Mutations in a minibinder modelled against D-ribose pyranase

The binder covered a surface of D-ribose pyranase built largely from loops, where nonpolar side chains and exposed backbone lay among charged residues from neighbouring helices and strands. The effects on binding described here were inferred from computed models of the complex, and neither structures nor outcomes were measured.

Target sequence: MKKRGILNAQLSAYIAALGHMDTFMIGDAGMPIPEGVPVVDLALCGGVPTFIQTMDAVLEEAEVEFYTLAEEIHEKNPRLLAYIQEKLPGIGHEFIPHTELKRMSANVRFAIRTGEFTPYPNIILRAGVAFPA

Starting sequence of the 68-residue binder: PFEKYDKQKNGFVTYQELRDAEFFQMLQQVKAQNGFNITPEDKDYSGQGQLDRQEFDGAYRIYRLLFQ

This is the structural model for those sequences.
Amino acid sequence: MKKRGILNAQLSAYIAALGHMDTFMIGDAGMPIPEGVPVVDLALCGGVPTFIQTMDAVLEEAEVEFYTLAEEIHEKNPRLLAYIQEKLPGIGHEFIPHTELKRMSANVRFAIRTGEFTPYPNIILRAGVAFPA
Amino acid sequence: PFEKYDKQKNGFVTYQELRDAEFFQMLQQVKAQNGFNITPEDKDYSGQGQLDRQEFDGAYRIYRLLFQ
Repeated sequence: MKKRGILNAQLSAYIAALGHMDTFMIGDAGMPIPEGVPVVDLALCGGVPTFIQTMDAVLEEAEVEFYTLAEEIHEKNPRLLAYIQEKLPGIGHEFIPHTELKRMSANVRFAIRTGEFTPYPNIILRAGVAFPA
Repeated sequence: PFEKYDKQKNGFVTYQELRDAEFFQMLQQVKAQNGFNITPEDKDYSGQGQLDRQEFDGAYRIYRLLFQ
């Protein structure tokens, strides 16, 4: 039994398989995930798990060097944007239209679906180097 | 219930059809009460000016998760 960290076997396996420069996504309960992208659906009910709960758990186990968000988050969900910027200070990032974020999501290794229902909580993360860990 | 809202039977729900839908109005009201303002455009991930089935089903799923 794992002592701590992500206990979900499927999610743990996807994170462990991430190589440098691989991308993955954390998204809300409703965002369409492109065909062919593996989905880890964690949604239990509305708001469970939240985006924040999911991000905190993932960042305990994955090194991230870059993130991409929808530019609409600035207006529509500034509180979540503030959390993301505080959690990932000083790393590279970009903001693109949500239509482009959706198109980019076809190239991720996997997507994590949360129970999040607030707008624009979809983030594409690029795995960094964990050396020396 | 995508078929209920696709009045033109062309595989899409228009922004106006979504604005007129009771479930979306309820969703807008709950989100506004929590400080979030949404419009049909926010659910148009393909940028086509209307919602395909997958986009509609996603919006409806959030409604169901909140009102179950």

In the starting model, the binder's second helix reached target Phe117. The loop after it ran across target Pro119, Tyr120, Lys76 and His98, and the third helix lay against target Ala29, Gly30, Pro32, Cys45 and Phe117. All mutations were made in the binder. Each variant was built on and compared with the reference, the best design up to that point.

The first variant combined lysine 31 to threonine with glutamate 55 to isoleucine and ranked far worse. Binder Lys31, in the second helix, had packed on target Phe117 and hydrogen-bonded to its backbone, while Glu55, in the third, had rested on target Pro32. The variant could not be placed reliably on the target, and neither mutation could be singled out.

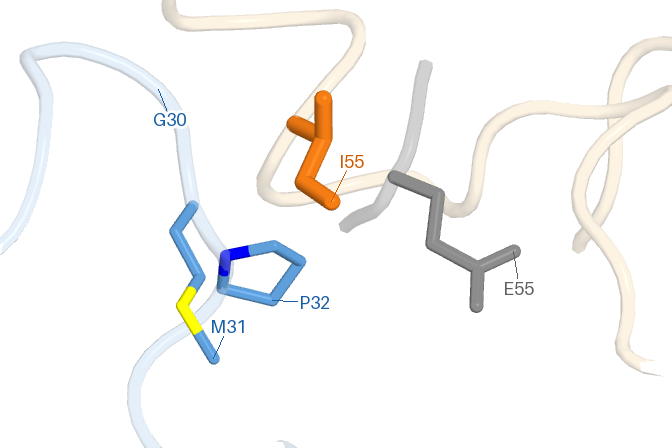
Glutamate 55 to isoleucine, overlaid on the reference pose near target Gly30, Met31 and Pro32, with the old side chain gray, the new one orange and target residues blue. The close-ups each come from a single predicted structure, whose polar contacts are dashed; the discussion ignores those that don't recur across predictions.

Glutamate 55 to aspartate ranked better. The shorter side chain exchanged packing on target Pro32 for a salt bridge with target Lys102, and binder Gln54 gained a hydrogen bond to the same lysine. Holding the negative charge closer to the helix may have suited this basic neighbour. The variant became the reference.

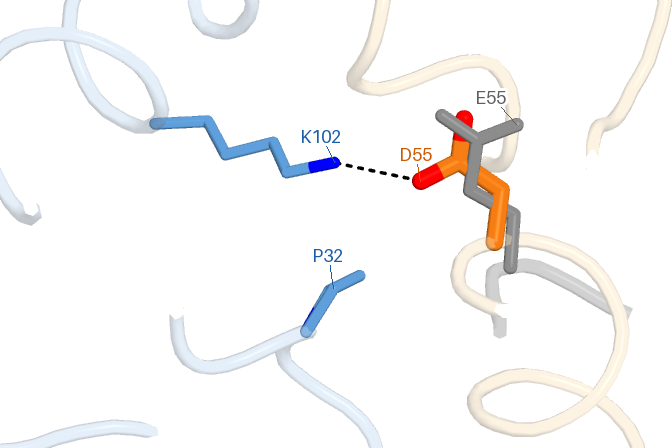
Glutamate 55 to aspartate, with target Pro32 and Lys102.

Aspartate 44 to lysine, together with leucine 66 to asparagine, was strongly disfavored by the calculation. Binder Asp44, in the loop, had made a backbone hydrogen bond to target His98, and Leu66, in the third helix, had covered target Gly46 and Phe117. No dependable binding arrangement emerged. The charge reversal, the loss of a nonpolar side chain, or both could have been responsible.

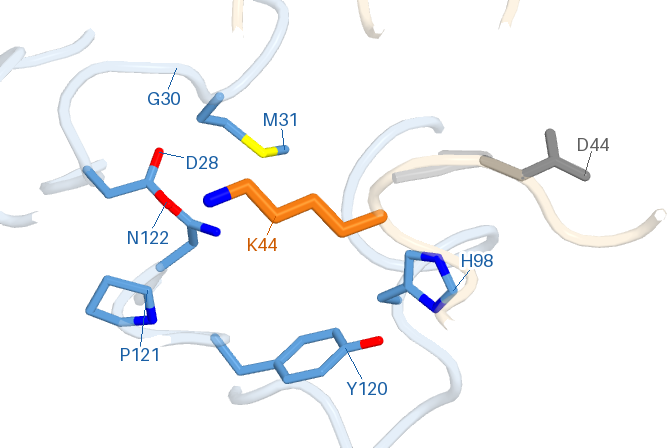
Aspartate 44 to lysine, overlaid on the reference pose near target Asp28, His98 and Tyr120.

Asparagine 34 to tyrosine, in the second helix, was predicted to diminish binding. Both side chains packed on target Phe117, so the ring found no new partner. Elsewhere, binder Gln54 lost its hydrogen bonds to target Lys102 and the backbone of target Ile33, suggesting that the added bulk shifted the binder.

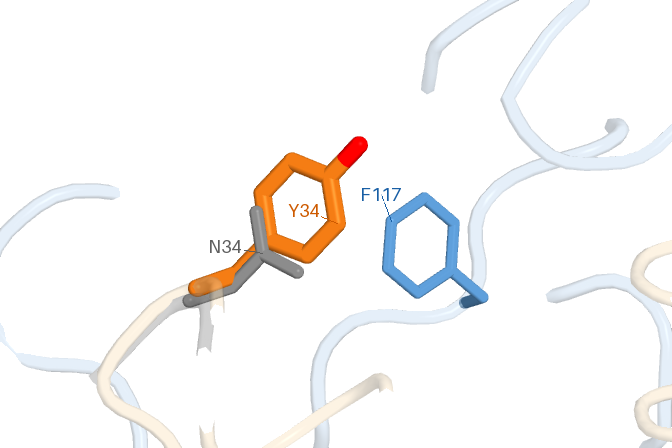
Asparagine 34 to tyrosine, with target Phe117.

With phenylalanine 36 to alanine, predicted affinity was lower. The loop's aromatic ring had spanned target Asn77, Thr118 and Pro119, whereas the methyl group reached only Pro119. Binder Val30 gained packing on target Phe117, but Gln54 lost its bond to the target Ile33 backbone. Reduced coverage beneath the ring was the likely cost, and the reference was kept.

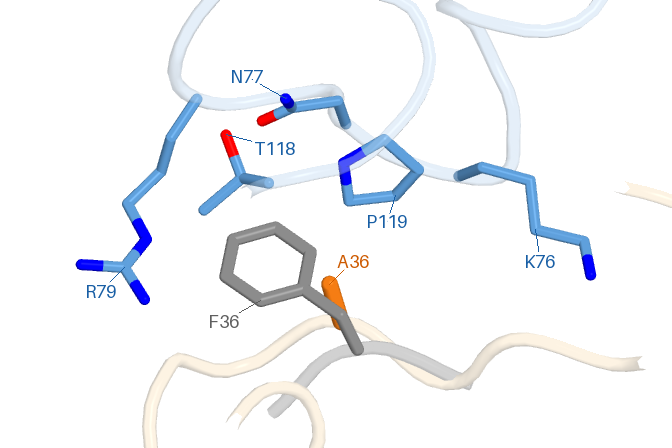
Phenylalanine 36 to alanine, with target Asn77, Thr118 and Pro119.

A variant carrying phenylalanine 36 to isoleucine and isoleucine 62 to leucine was expected to be a much weaker binder. Its position on the target was uncertain. Besides the ring at 36, it altered a third-helix residue that had fitted against target Ala29, Gly30 and Phe117. Both replacements were hydrophobic, so shape presumably mattered at one or both sites.

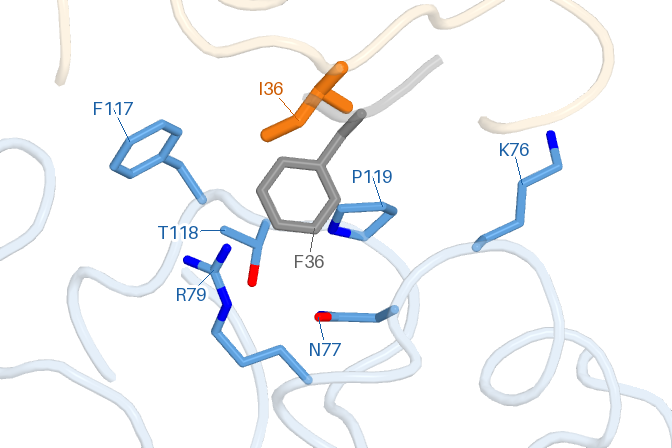
Phenylalanine 36 to isoleucine, with target Asn77, Phe117, Thr118 and Pro119.

Lysine 31 to isoleucine and asparagine 37 to aspartate were together predicted to boost binding. Binder Ile31 gave up the hydrogen bond to the target Phe117 backbone and only grazed that residue. In the loop, Asp37 formed a salt bridge with target Lys76, where asparagine had made a backbone hydrogen bond. The charge pairing was a plausible benefit, although the mutations were not tested separately. Both were carried forward.

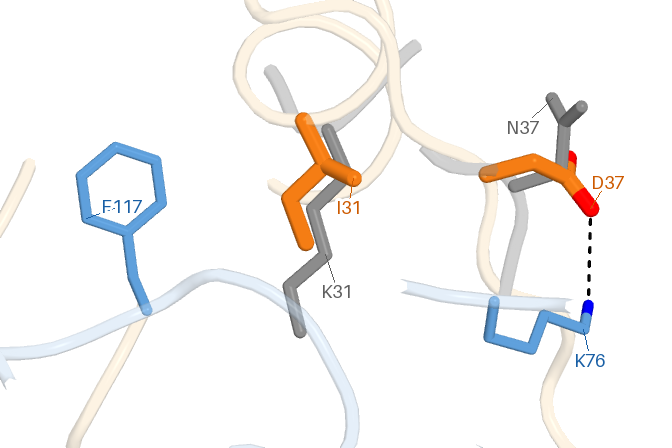
Asparagine 37 to aspartate and lysine 31 to isoleucine, with target Lys76 and Phe117.

Valine 30 to phenylalanine left predicted affinity about the same. The larger side chain, in the second helix, turned a glancing contact with target Phe117 into packing. Other binder residues already covered that ring, which may explain why more contact brought no clear benefit. The mutation was not kept.

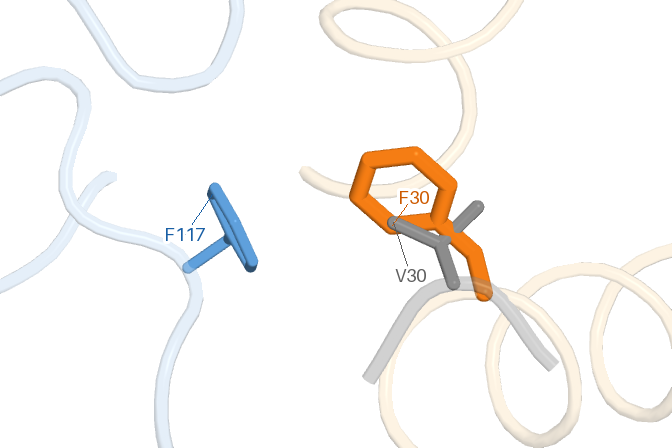
Valine 30 to phenylalanine, with target Phe117.

Aspartate 55 to methionine, paired with isoleucine 62 to glycine, ranked far worse. Methionine could not supply the salt bridge to target Lys102, and glycine removed the side chain that had lain on target Ala29, Gly30 and Phe117. Glycine also tends to destabilize helices. Any of these effects might explain why the model gave no reliable placement.

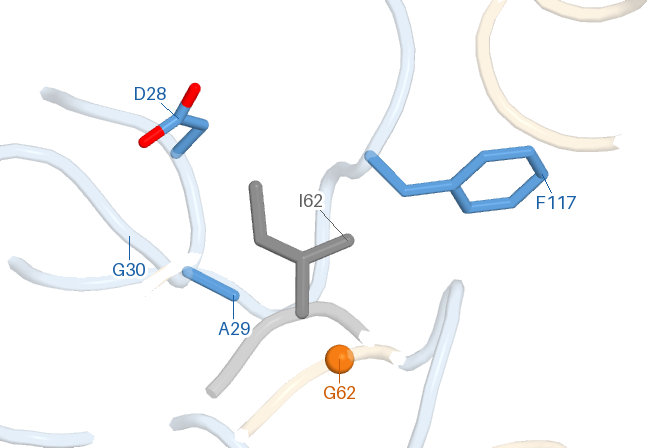
Isoleucine 62 to glycine, overlaid on the reference pose near target Ala29, Gly30 and Phe117.

Predicted affinity was much lower for lysine 43 to arginine combined with glutamine 54 to isoleucine. Binder Arg43, in the loop, turned a marginal contact with target Asp28 into a salt bridge, and Ile54 packed on target Pro32 as glutamine had. Binder Arg61 came to rest against the like-charged target Arg113, while Ile38 lost its packing on target Pro119. These shifts may have outweighed the new salt bridge, but did not clearly account for so large a decline.

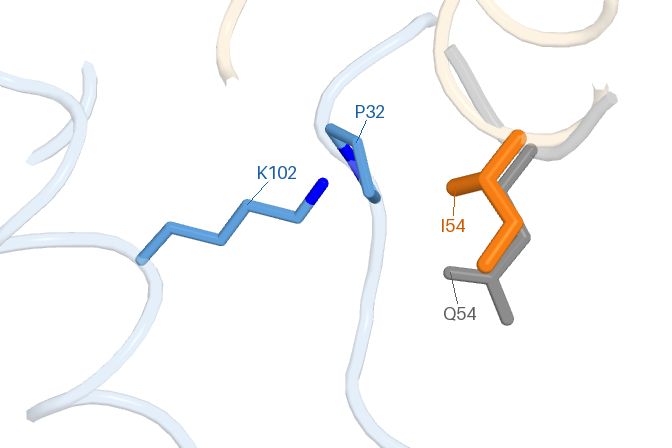
Glutamine 54 to isoleucine, with target Pro32 and Lys102.

The calculation strongly disfavored aspartate 44 to asparagine together with leucine 65 to valine. In this reference, binder Asp44 only brushed target Thr99, while Leu65 packed on target Cys45 and shared a backbone hydrogen bond with target Gly46. The variant had no well-defined position on the target. Valine is shorter than leucine and less suited to a helix, but the lost charge at 44 was also a possible cause.

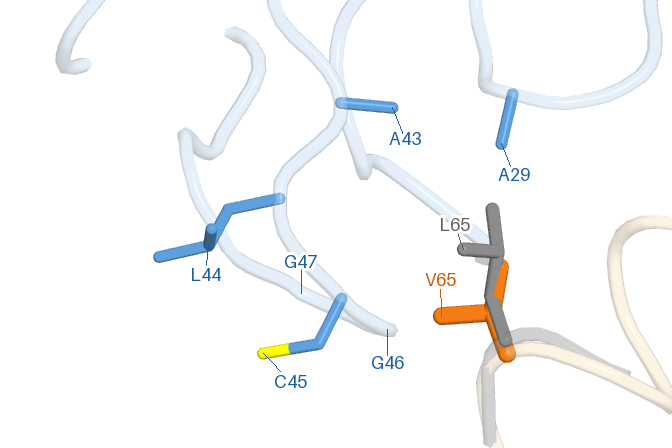
Leucine 65 to valine, overlaid on the reference pose near target Leu44, Cys45 and Gly46.

Aspartate 44 to serine, on its own, was predicted to diminish binding sharply. The faint contact with target Thr99 disappeared, and binder Arg61 packed against target Arg113. So small a direct loss did not explain the outcome. The aspartate may instead have helped to shape the binder's loop, a role consistent with the earlier lysine and asparagine variants.

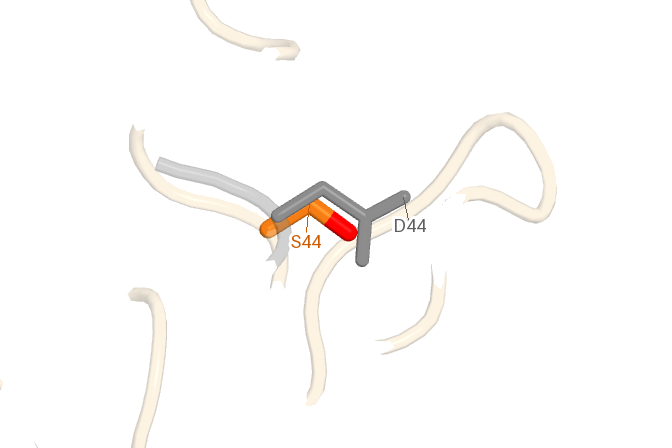
Aspartate 44 to serine, with no target residue close enough to be drawn.

Aspartate 37 to tryptophan, with glutamine 48 to glutamate, was favored by the calculation. Binder Trp37 packed on target Lys76 in place of the salt bridge, while loop position 48 had no persistent target contact before or after. An indole ring can lie along a lysine's hydrocarbon chain, so this site apparently did not require an acid. An indirect contribution from Glu48 could not be excluded. This variant became the reference.

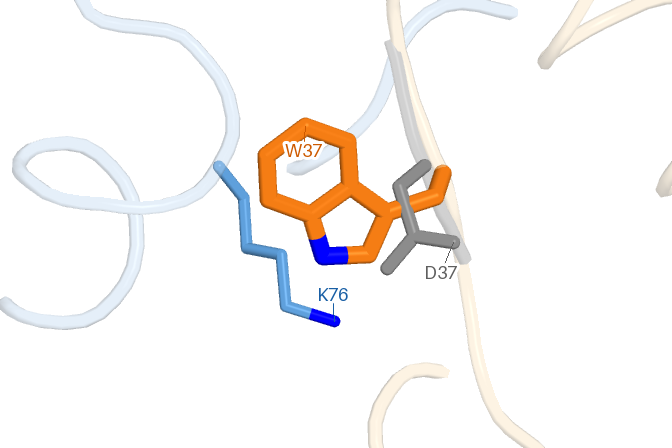
Aspartate 37 to tryptophan, with target Lys76.

Tyrosine 45 to tryptophan and isoleucine 62 to phenylalanine together ranked about level with the reference. In the loop, binder Trp45 kept the packing on target Met31, Pro32, His98 and Lys102 and added Tyr120, but lost the hydrogen bond to target Asn122. Binder Phe62 retained the isoleucine's contacts and also reached target Asp28. Binder Gln54 regained hydrogen bonds to target Ile33 and Lys102, while Phe36 lost contact with target Arg79. Gains and losses appeared to balance, and neither mutation was kept.

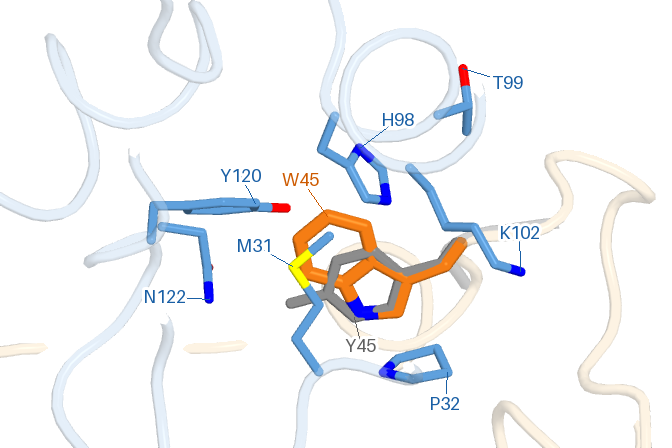
Tyrosine 45 to tryptophan, with target Met31, Pro32, His98, Lys102, Tyr120 and Asn122.

Tyrosine 45 to threonine, combined with serine 46 to tryptophan, was expected to give a far weaker binder. Threonine was probably too small to fill the tyrosine's site between target Met31, Pro32, His98 and Lys102. Tryptophan added bulk where binder Ser46 had only skimmed target Thr99 and Arg103. The modelled placement was unreliable, leaving their separate effects unknown.

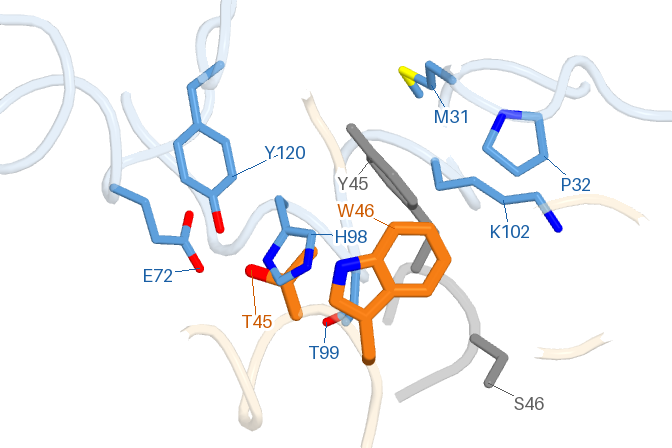
Tyrosine 45 to threonine and serine 46 to tryptophan, overlaid on the reference pose near target Met31, His98, Thr99 and Lys102.

Arginine 61 to lysine with leucine 66 to threonine, both in the third helix, ranked worse. Binder Lys61 preserved the salt bridge to target Asp41 and remained near the like-charged Arg113, but lacked the arginine's hydrogen bond to the target Ala29 backbone. Binder Thr66 scarcely reached target Gly46 and Phe117, on which leucine had packed. Either loss could have contributed.

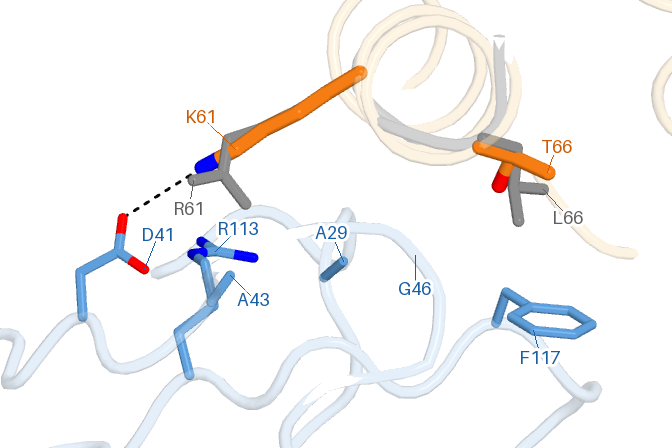
Arginine 61 to lysine and leucine 66 to threonine, with target Ala29, Asp41, Gly46, Arg113 and Phe117.

Phenylalanine 36 to glutamine was disfavored by the calculation. Glutamine hydrogen-bonded to target Asn77 and packed on Thr118, but no longer covered target Arg79 or Pro119. Binder Ser46 and Asp55 gained polar contacts with target Lys102, and Val30 replaced Asn34 in packing on target Phe117. Binder Tyr45 lost its bond to target Asn122. As with alanine, the result suggested that broad coverage by the ring was hard to replace.

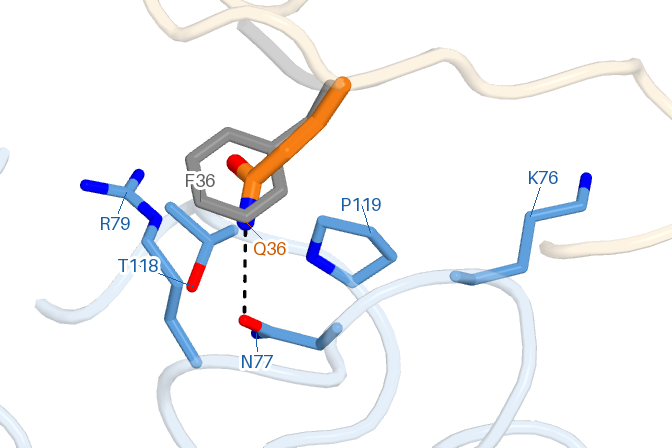
Phenylalanine 36 to glutamine, with target Asn77, Arg79, Thr118 and Pro119.

Aspartate 44 to glutamate together with tyrosine 45 to glutamate lowered predicted affinity greatly. In the reference, binder Asp44 made a backbone hydrogen bond to target His98, and Tyr45 filled the site beside target Met31 and Pro32. The variant yielded no trustworthy arrangement. Lengthening the acid at 44 may have distorted the loop, and a charge at 45 probably suited that partly nonpolar site poorly.

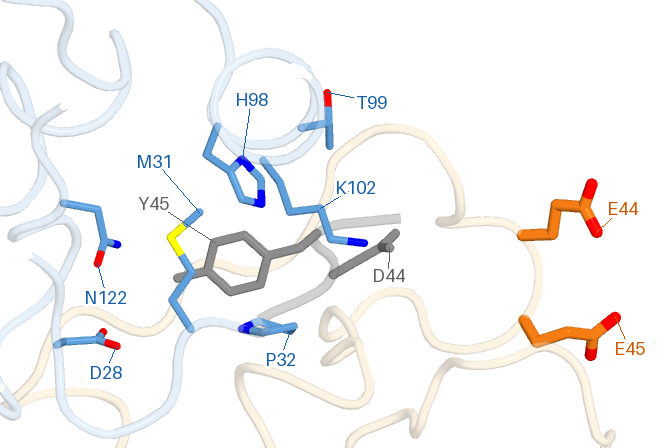
Tyrosine 45 to glutamate and aspartate 44 to glutamate, overlaid on the reference pose near target Met31, Pro32, His98 and Lys102.

The best design overall was the variant that introduced Trp37 and Glu48. Relative to the start, it carried lysine 31 to isoleucine, asparagine 37 to tryptophan, glutamine 48 to glutamate and glutamate 55 to aspartate. It ranked far better than the starting design, and its interface was predicted with confidence.

Final binder sequence: PFEKYDKQKNGFVTYQELRDAEFFQMLQQVIAQNGFWITPEDKDYSGEGQLDRQDFDGAYRIYRLLFQ

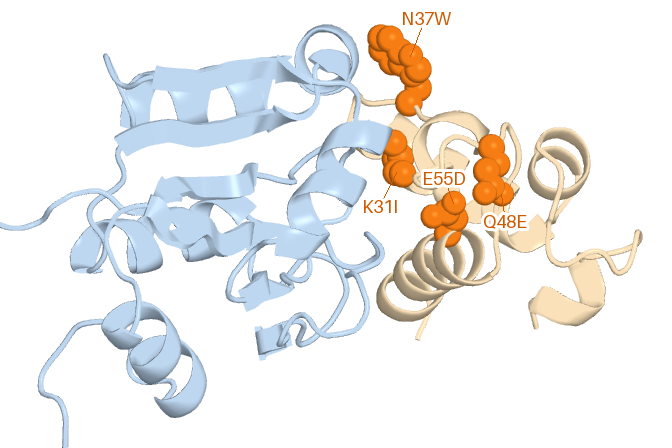
The whole final complex, with the target pale blue, the binder pale orange and side chains that differ from the start shown as orange spheres.

For this target, the predictions favored aromatic side chains in the binder's loop: Phe36 across target Asn77, Arg79, Thr118 and Pro119, and Tyr45 among target Met31, Pro32, His98 and Lys102. Binder Trp37 against target Lys76 was also favored, though tested only alongside Glu48. In the third helix, the best model used hydrophobic Ile62, Leu65 and Leu66 to cover target Ala29, Gly30, Cys45, Gly46 and Phe117, with Arg61 linking target Asp41 and the Ala29 backbone. The evidence for these helix positions came only from paired mutations. Binder Asp42, which engaged target Lys76 and Tyr120, and Ile38, which packed on target Pro119, were never varied.

The predictions also favored aspartate at binder positions 44 and 55, although the role of Asp44 seemed largely indirect and the Asp55 salt bridge to target Lys102 was absent from the final model. They argued against replacing Asp44, giving up the rings at 36 or 45, or shrinking the third helix's hydrophobic side chains. Extra bulk beside target Phe117 was neutral at binder position 30 and disfavored at 34, and a new salt bridge or hydrogen bond did not by itself ensure higher predicted affinity.